Interviewer: A phenylalanine juts from a helix of the target, a BFN domain-containing protein from Spirochaetales, at the site where a 73-residue helical minibinder is modelled.

The target sequence is: MMKQHKQAHIIAILYDETQDRPFVLLQVDEISSYISIPIDAFEASSLIMTSESLVTPHPMIHDALAQFLNKHAFKARYVELWGSPLSGYFGCFRYRRLFFQYHLALGPADCLILALRLHLPIYIDISMVSTAQKSIPLHLSNDSGNVQILYLDAHQQFQTFF

The starting binder is: RRRRRRRRYLRIKRIFEALFRQALSKLLDVLSNGGSDPKEIDYYAKQLRMAGDNMEAFEEWFEEEEEEERRRR

Modelled complex:
């Protein structure tokens, strides 16, 4: 079955102190819509470290996977995310070698870390696109209030050039 | 330029501190709710340690970048 997808990009890490929960914020391409995916603290810190191109003190499986793929002549293709706030979120990493296509089920944070590290497109399925919000989550203040936001370099670099 | 970089560092540091507090809160919840599952306790303890280690690595990196920038003079 061919799924309907839209491409998205990671734009920020959010921490909502009232929910005591970090989120990763995605922007759906070509529309002004946003999806926030809840993640845990280690996943959030790992995304930040990866986005800053820093080596984490603990080896990440994403580096090992990248080395394994390269050593065995696999090509990373893209990651897919789906789900909703009610069902939870899921992910899949797609790769290939020669004429064969492969996939590996991963949690959504692992897919996003891999996409940042390997510069892969991120696709979200149409049912997840339908959950998108037209504005960044409310109560965003830079250093006050109950929400902290860190924009990642790719989003800010793009805006700076224009 | 130096002000933007320091501002970003402080924002990242504040988020890492919040993440560390959240990981600690989760571990304490597991311990206080009669969570006797050693695997669940171990999972959250590892999450806390890893979040803390990432925070320390980030702070060490920033200190090295500050020192390197001074040497360019």
């Amino acid at each position: 079955m061919m799924k309907q997808h839209k491409q998205a990009h990671i734009i920020a890490i959010l921490y909502d102190e009232t929910q005591d929960r970090p989120f990763v914020l995605l922007q759906v391409d070509e529309i002004s819509s946003y999806i926030s995916i809840p993640i845990d603290a280690f996943e959030a810190s790992s995304l930040i470290m990866t986005s800053e191109s820093l080596v984490t003190p603990h080896p990440m499986i994403h580096d090992a996977l990248a080395q394994f793929l390269n050593k065995h002549a696999f090509k990373a293709r893209y990651v897919e995310l789906w789900g909703s706030p009610l069902s939870g979120y899921f992910g899949c990493f797609r790769y290939r070698r020669l004429f064969f296509q492969y996939h590996l089920a991963l949690g959504p944070a692992d897919c996003l870390i891999l996409a940042l590290r390997l510069h892969l497109p991120i696709y979200i399925d149409i049912s997840m696109v339908s959950t998108a919000q037209k504005s960044i989550p409310l109560h965003l203040s830079n250093d006050s209030g109950n929400v902290q936001i860190l924009y990642l370099d790719a989003h800010q670099q793009f805006q700076t050039f224009f | 330029r130096r002000r933007r970089r320091r501002r970003r560092y402080l924002r990242i540091k504040r988020i890492f501190e919040a993440l560390f507090r959240q990981a600690l809160s989760k571990l304490l919840d597991v311990l206080s709710n009669g969570g006797s599952d050693p695997k669940e306790i171990d999972y959250y303890a590892k999450q806390l340690r890893m979040a803390g280690d990432n925070m320390e690595a980030f702070e060490e990196w920033f200190e090295e970048e500050e020192e390197e920038e001074r040497r360019r003079r």

How do they meet?

Designer: The binder's second helix lies against that residue, target Phe42, and the loop holding His58. Its first helix spans the target's helical face and nearby strands. Every structure and outcome here is a model's prediction, plausible but unverified by experiment. Each round is compared with the parent, the best design so far.

Interviewer: Binder Ala57 rests against target Pro57. How does p.Ala57Val alter recognition?

Designer: Predicted recognition worsens, so the parent stays. Valine keeps Pro57 and reaches target Met49, but the first helix loses contacts with target Leu150. The branched side chain may nudge the binder out of place.

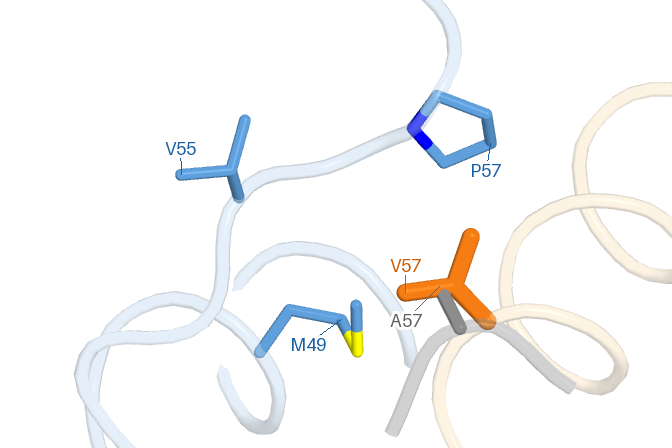
The p.Ala57Val site near target Met49 and Pro57, with the old side chain gray, the new one orange and target residues blue. Dashes in these pictures mark polar contacts in a single prediction; the text goes by what most predictions agree on, which may be fewer bonds.

Interviewer: Binder Asp53 lies against target His58 and hydrogen-bonds to it. Does binding survive p.Asp53His intact?

Designer: No, it weakens sharply in the model, and the mutation is dropped. Histidine only grazes His58. A compact carboxylate probably meets that ring better than another ring can.

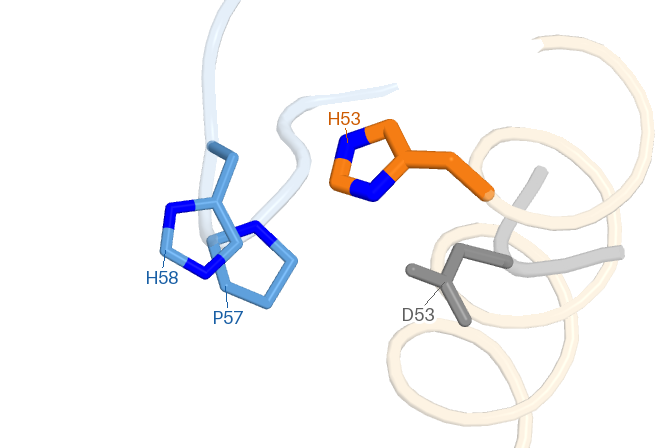
The p.Asp53His site beside target Pro57 and His58.

Interviewer: Binder Phe16 sits against target Ser45, Ile48 and Met49. What consequence does p.Phe16Tyr have?

Designer: Predicted binding becomes weaker, so phenylalanine stays. Tyrosine hydrogen-bonds to Ser45 but loses Met49, and neighbouring binder residues lose contacts too. The polar bond seems poor compensation for a snug hydrophobic fit.

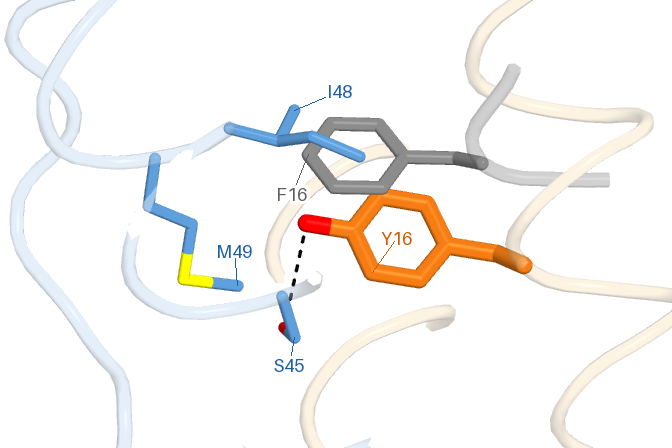
The p.Phe16Tyr site with target Ser45, Ile48 and Met49.

Interviewer: Binder Trp61 leans on target Leu54. How does p.Trp61Arg affect recognition?

Designer: Predicted recognition is essentially unchanged, and the parent stands. Arginine also touches Leu54, presumably through its hydrocarbon stem, so an aromatic ring seems unnecessary.

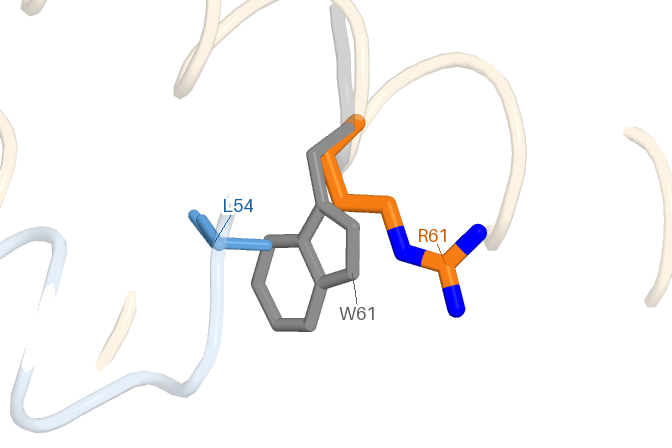
The p.Trp61Arg site next to target Leu54.

Interviewer: Binder Ala23 just brushes target Ala41, as binder Phe58 does target Met49 and Leu54. Does binding withstand p.Ala23Gln with p.Phe58Arg?

Designer: No, it is predicted to weaken greatly, and both are discarded. Glutamine meets Ala41 and arginine meets Leu54, but the binder shifts position. Crowding at 23 or losing the ring at 58 could be responsible; this round cannot separate them.

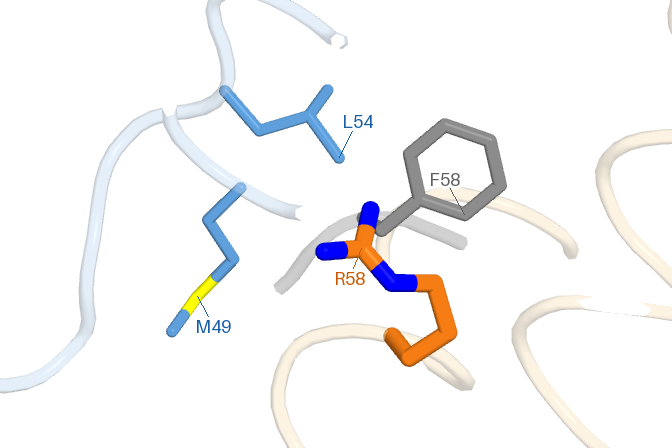
The p.Phe58Arg site with target Met49 and Leu54.

Interviewer: Binder Ile15 touches target Gln148 and Leu150. What does p.Ile15Met do to binding?

Designer: Predicted binding becomes stronger, and this is the new parent. Methionine keeps those partners and adds target Ile13, Tyr15, Ile48 and Ile149. Its longer, flexible side chain probably reaches into a hydrophobic recess between helix and strands that isoleucine leaves unfilled.

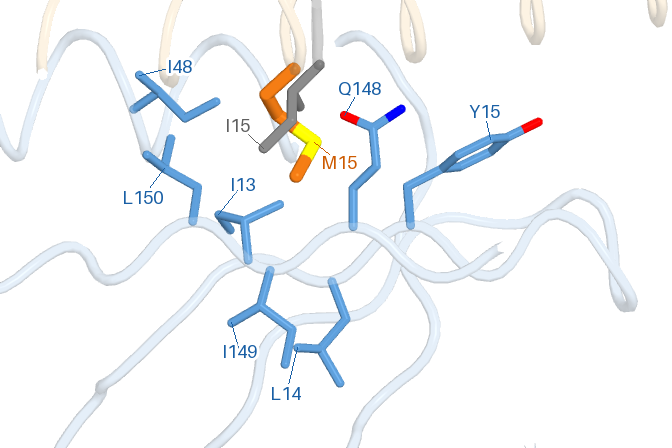
The p.Ile15Met site among target Ile13, Tyr15, Ile48, Ile149 and Leu150.

Interviewer: Binder Ala23 still only skims target Ala41. How does p.Ala23Tyr alter recognition?

Designer: Modelled recognition worsens, so alanine remains. Tyrosine lies against target Asp40 and Ala41 and hydrogen-bonds to Asp40, while binder Tyr43 loses its own bond to that aspartate. Together with the glutamine variant, this suggests little room for bulk here.

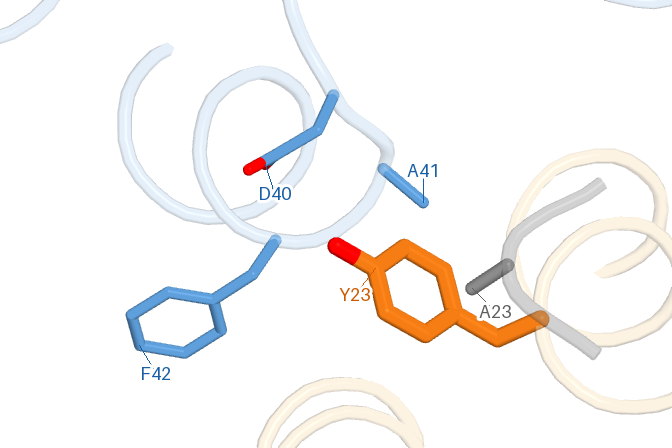
The p.Ala23Tyr site near target Asp40, Ala41 and Phe42.

Interviewer: Binder Gln47 lightly touches target Asp40, Ala41 and Phe42. Binder Asn54 hydrogen-bonds to target Ser45 and contacts Met49. Does binding survive p.Gln47Arg with p.Asn54Lys?

Designer: No, predicted binding falls steeply, and neither is kept. Arginine forms a salt bridge with Asp40, and lysine hydrogen-bonds to target Ser45, Ser46 and the Phe42 backbone. Yet the binder moves, so these long side chains may fit only by displacing it. Neither can be blamed individually.

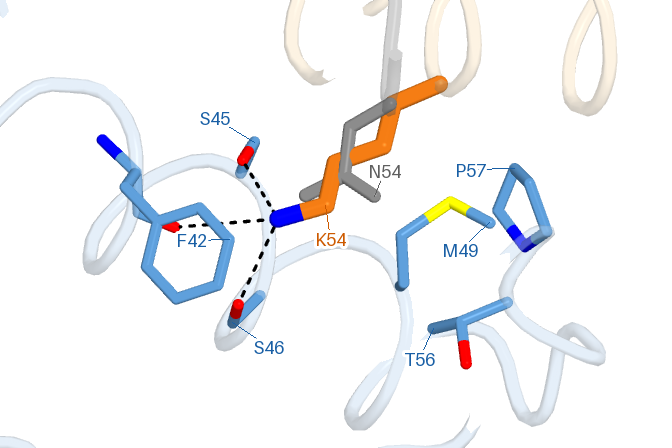
The p.Asn54Lys site with target Phe42, Ser45, Ser46 and Met49.

Interviewer: Binder Tyr43 hydrogen-bonds to target Asp40. What follows from p.Tyr43Asn?

Designer: Predicted binding hardly changes, and the parent stays. Asparagine makes no lasting contact with the target, so that hydrogen bond apparently contributes little, perhaps because water can replace it.

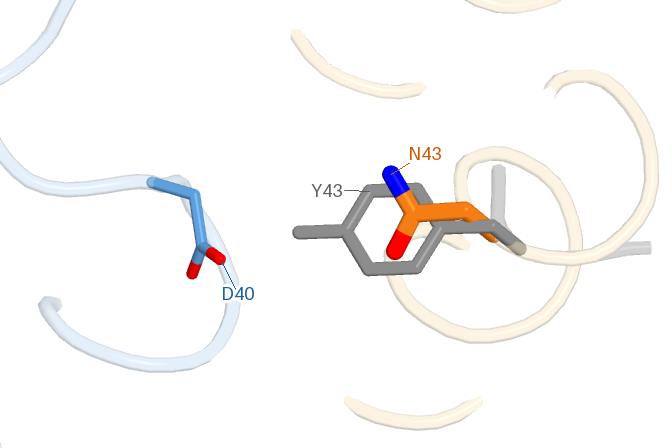
The p.Tyr43Asn site near target Asp40.

Interviewer: Binder Arg11 now grazes target Leu150, while Phe16 sits against target Ser45, Ile48 and Met49. How do p.Arg11Lys and p.Phe16Trp alter recognition?

Designer: Predicted recognition is much worse, and both are dropped. Lysine touches target Ile149 and bonds through its backbone to Tyr151. Tryptophan keeps the same partners, but contacts along the target strand rearrange. Like tyrosine, it may be too large for this spot, though the lysine could also matter.

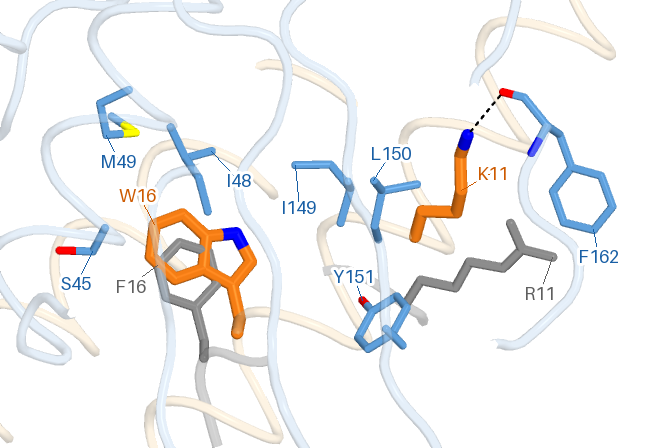
The p.Arg11Lys and p.Phe16Trp sites with target Ser45, Ile48, Met49, Ile149 and Tyr151.

Interviewer: Binder Arg14 scarcely reaches target Gln148, and binder Ala51 scarcely reaches target Phe42 and Ser45. Does binding stay intact with p.Arg14Thr and p.Ala51Ile?

Designer: Yes, and it improves in the prediction, so both enter the parent. Threonine contacts target Tyr151, and isoleucine settles against Ala41, Phe42 and Ser45, plausibly filling a gap. Binder Arg7 and Leu10 also pick up target Phe162. The gain belongs to the pair, since neither mutation is tested alone.

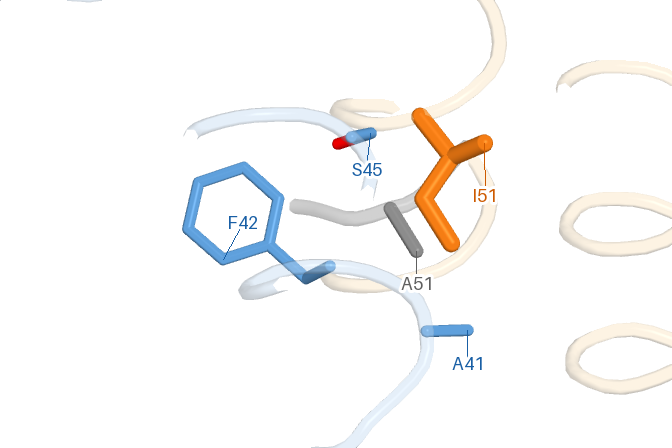
The p.Ala51Ile site against target Ala41, Phe42 and Ser45.

Interviewer: Binder Ile12 touches target Glu52 and Ile149, and Trp61 touches target Leu54. What is the consequence of p.Ile12Asp with p.Trp61Leu?

Designer: Computed binding becomes weaker, so the parent holds. Leucine keeps Leu54, but aspartate gives up hydrophobic contact and puts a negative charge beside Glu52. Repulsion is the likelier cause, given that position 61 tolerates arginine, although the pairing leaves doubt.

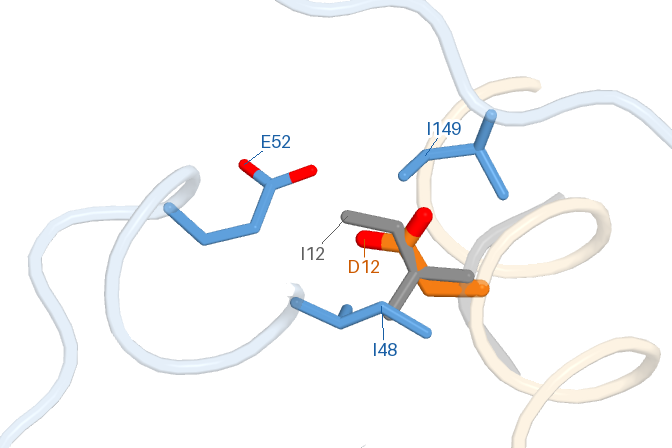
The p.Ile12Asp site with target Ile48, Glu52 and Ile149.

Interviewer: Binder Arg8 forms a salt bridge with target Glu52 and bonds to the Val147 backbone. Binder Leu19 nestles among target Tyr15, Pro22, Ala41, Ala44 and Ser45. How do p.Arg8Leu and p.Leu19Phe change recognition?

Designer: Predicted recognition worsens markedly, and both are rejected. Leucine at 8 loses the salt bridge and the backbone bond. Phenylalanine keeps the old partners and adds target Ile48, but may overfill the hollow. Either mutation, or both, could account for the decline.

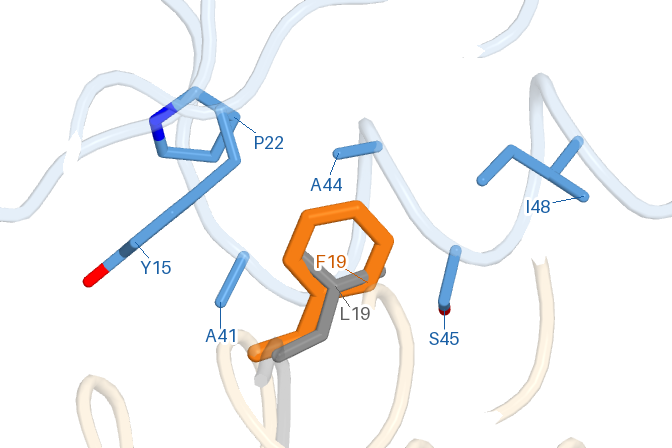
The p.Leu19Phe site among target Tyr15, Pro22, Ala41, Ala44, Ser45 and Ile48.

Interviewer: Binder Asn54 bonds to target Ser45 and touches Met49. Does binding survive p.Asn54Asp?

Designer: Yes, it is predicted to stay about level, and the parent is retained. Similar in shape, aspartate keeps both contacts and adds a hydrogen bond to target His58, which binder Asp53 releases. One bond seems simply to replace another.

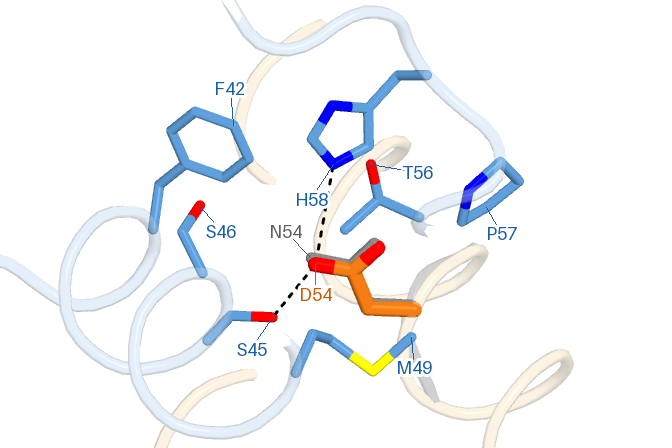
The p.Asn54Asp site with target Ser45, Met49 and His58.

Interviewer: Binder Lys39 has no persistent contact with the target. What effect does p.Lys39Glu have?

Designer: Essentially none on predicted binding, so lysine stays. Glutamate makes no lasting contact either, and the charge reversal is probably too distant to matter.

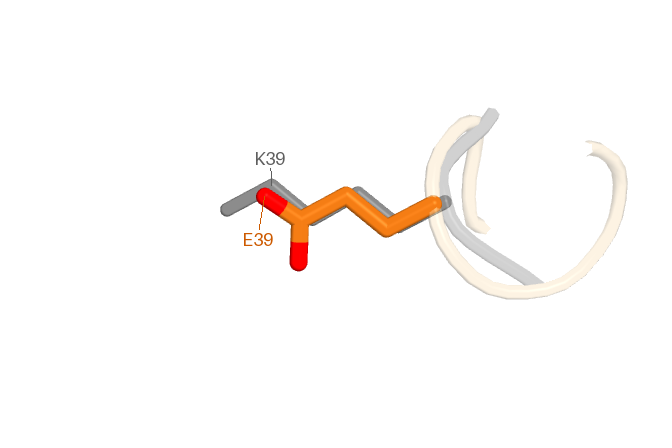
The p.Lys39Glu site, with no target residue near enough to draw.

Interviewer: Binder Ala18 rests on target Tyr15. How does p.Ala18Arg alter recognition?

Designer: Modelled recognition is about the same, and the parent stands. Arginine keeps Tyr15 and forms a salt bridge with target Glu17, while binder Arg11 loses a bond to the target's Phe161 backbone. The changes may offset each other, and a salt bridge open to water often adds little.

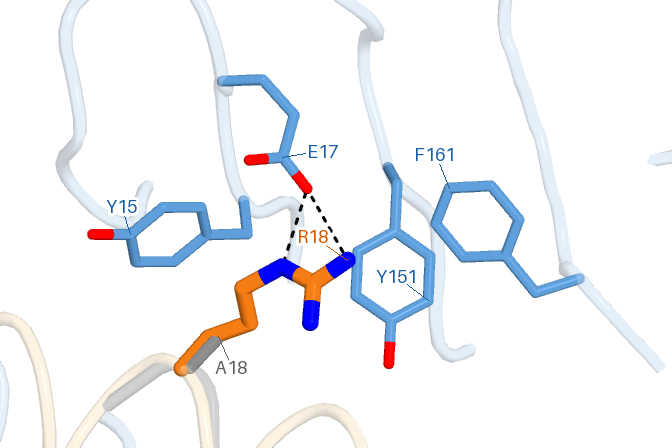
The p.Ala18Arg site near target Tyr15 and Glu17.

Interviewer: Binder Thr14 touches target Tyr151. Does binding remain intact after p.Thr14Ile?

Designer: Yes, predicted binding is much the same, and threonine is kept. Isoleucine holds Tyr151 and adds target Phe161, but binder Met15 loses Tyr151 and Arg11 loses a bond to target Phe162. This looks like an even exchange.

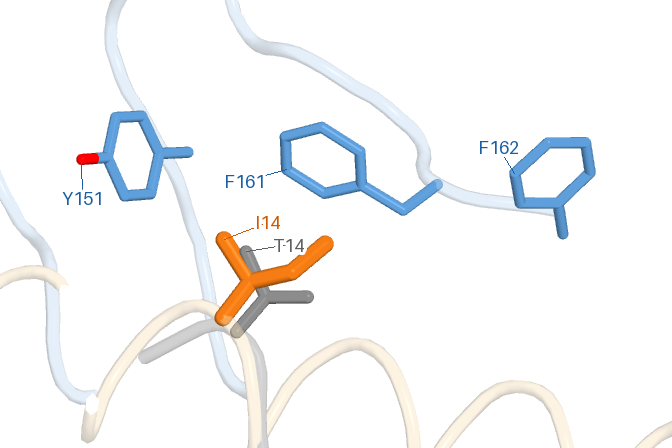
The p.Thr14Ile site with target Tyr151, Phe161 and Phe162.

Interviewer: Binder Trp61 still leans on target Leu54. What consequence does p.Trp61Arg have in this parent?

Designer: Predicted binding is again essentially unchanged, and tryptophan stays. Arginine maintains the Leu54 contact, supporting the view that this position is permissive.

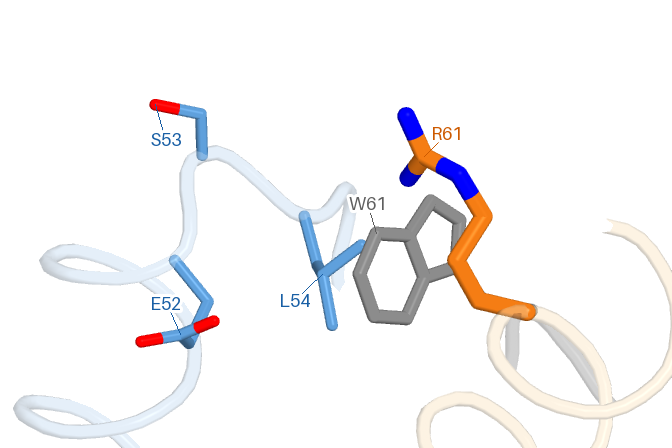
The p.Trp61Arg site beside target Glu52, Ser53 and Leu54.

Interviewer: Which design comes out best overall?

Designer: The one carrying p.Arg14Thr, p.Ile15Met and p.Ala51Ile. It is predicted to bind far better than the start, and its interface is modelled with confidence.

Its sequence is: RRRRRRRRYLRIKTMFEALFRQALSKLLDVLSNGGSDPKEIDYYAKQLRMIGDNMEAFEEWFEEEEEEERRRR

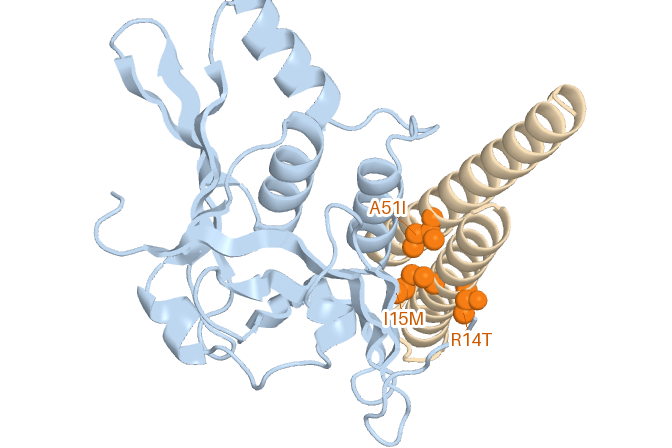
The final complex, with the target pale blue, the binder pale orange and side chains that differ from the start as orange spheres.

Interviewer: What does this target want from a binder?

Designer: The predictions favor a closely fitted hydrophobic centre. On the binder's first helix, that means flexible methionine at 15 reaching toward target Ile13, Tyr15 and Ile48, and phenylalanine at 16 against Ile48 and Met49. Paired mutations give less certain support to binder Ile12 and Leu19, and to Ile51 against target Phe42 alongside threonine or isoleucine at 14.

Around that centre, they favor binder Asp53 facing target His58, asparagine or aspartate at 54 for target Ser45 and, more tentatively, binder Arg8 paired with target Glu52. Binder positions 18, 39, 43 and 61 accept the single changes tried without predicted gain.

They argue against extra bulk at binder positions 16, 23 and 57, histidine at 53 and probably an acid beside target Glu52. Long, positive side chains at 47 and 54 together also fare poorly, since new polar bonds appear to be worth little when they disturb the binder's fit.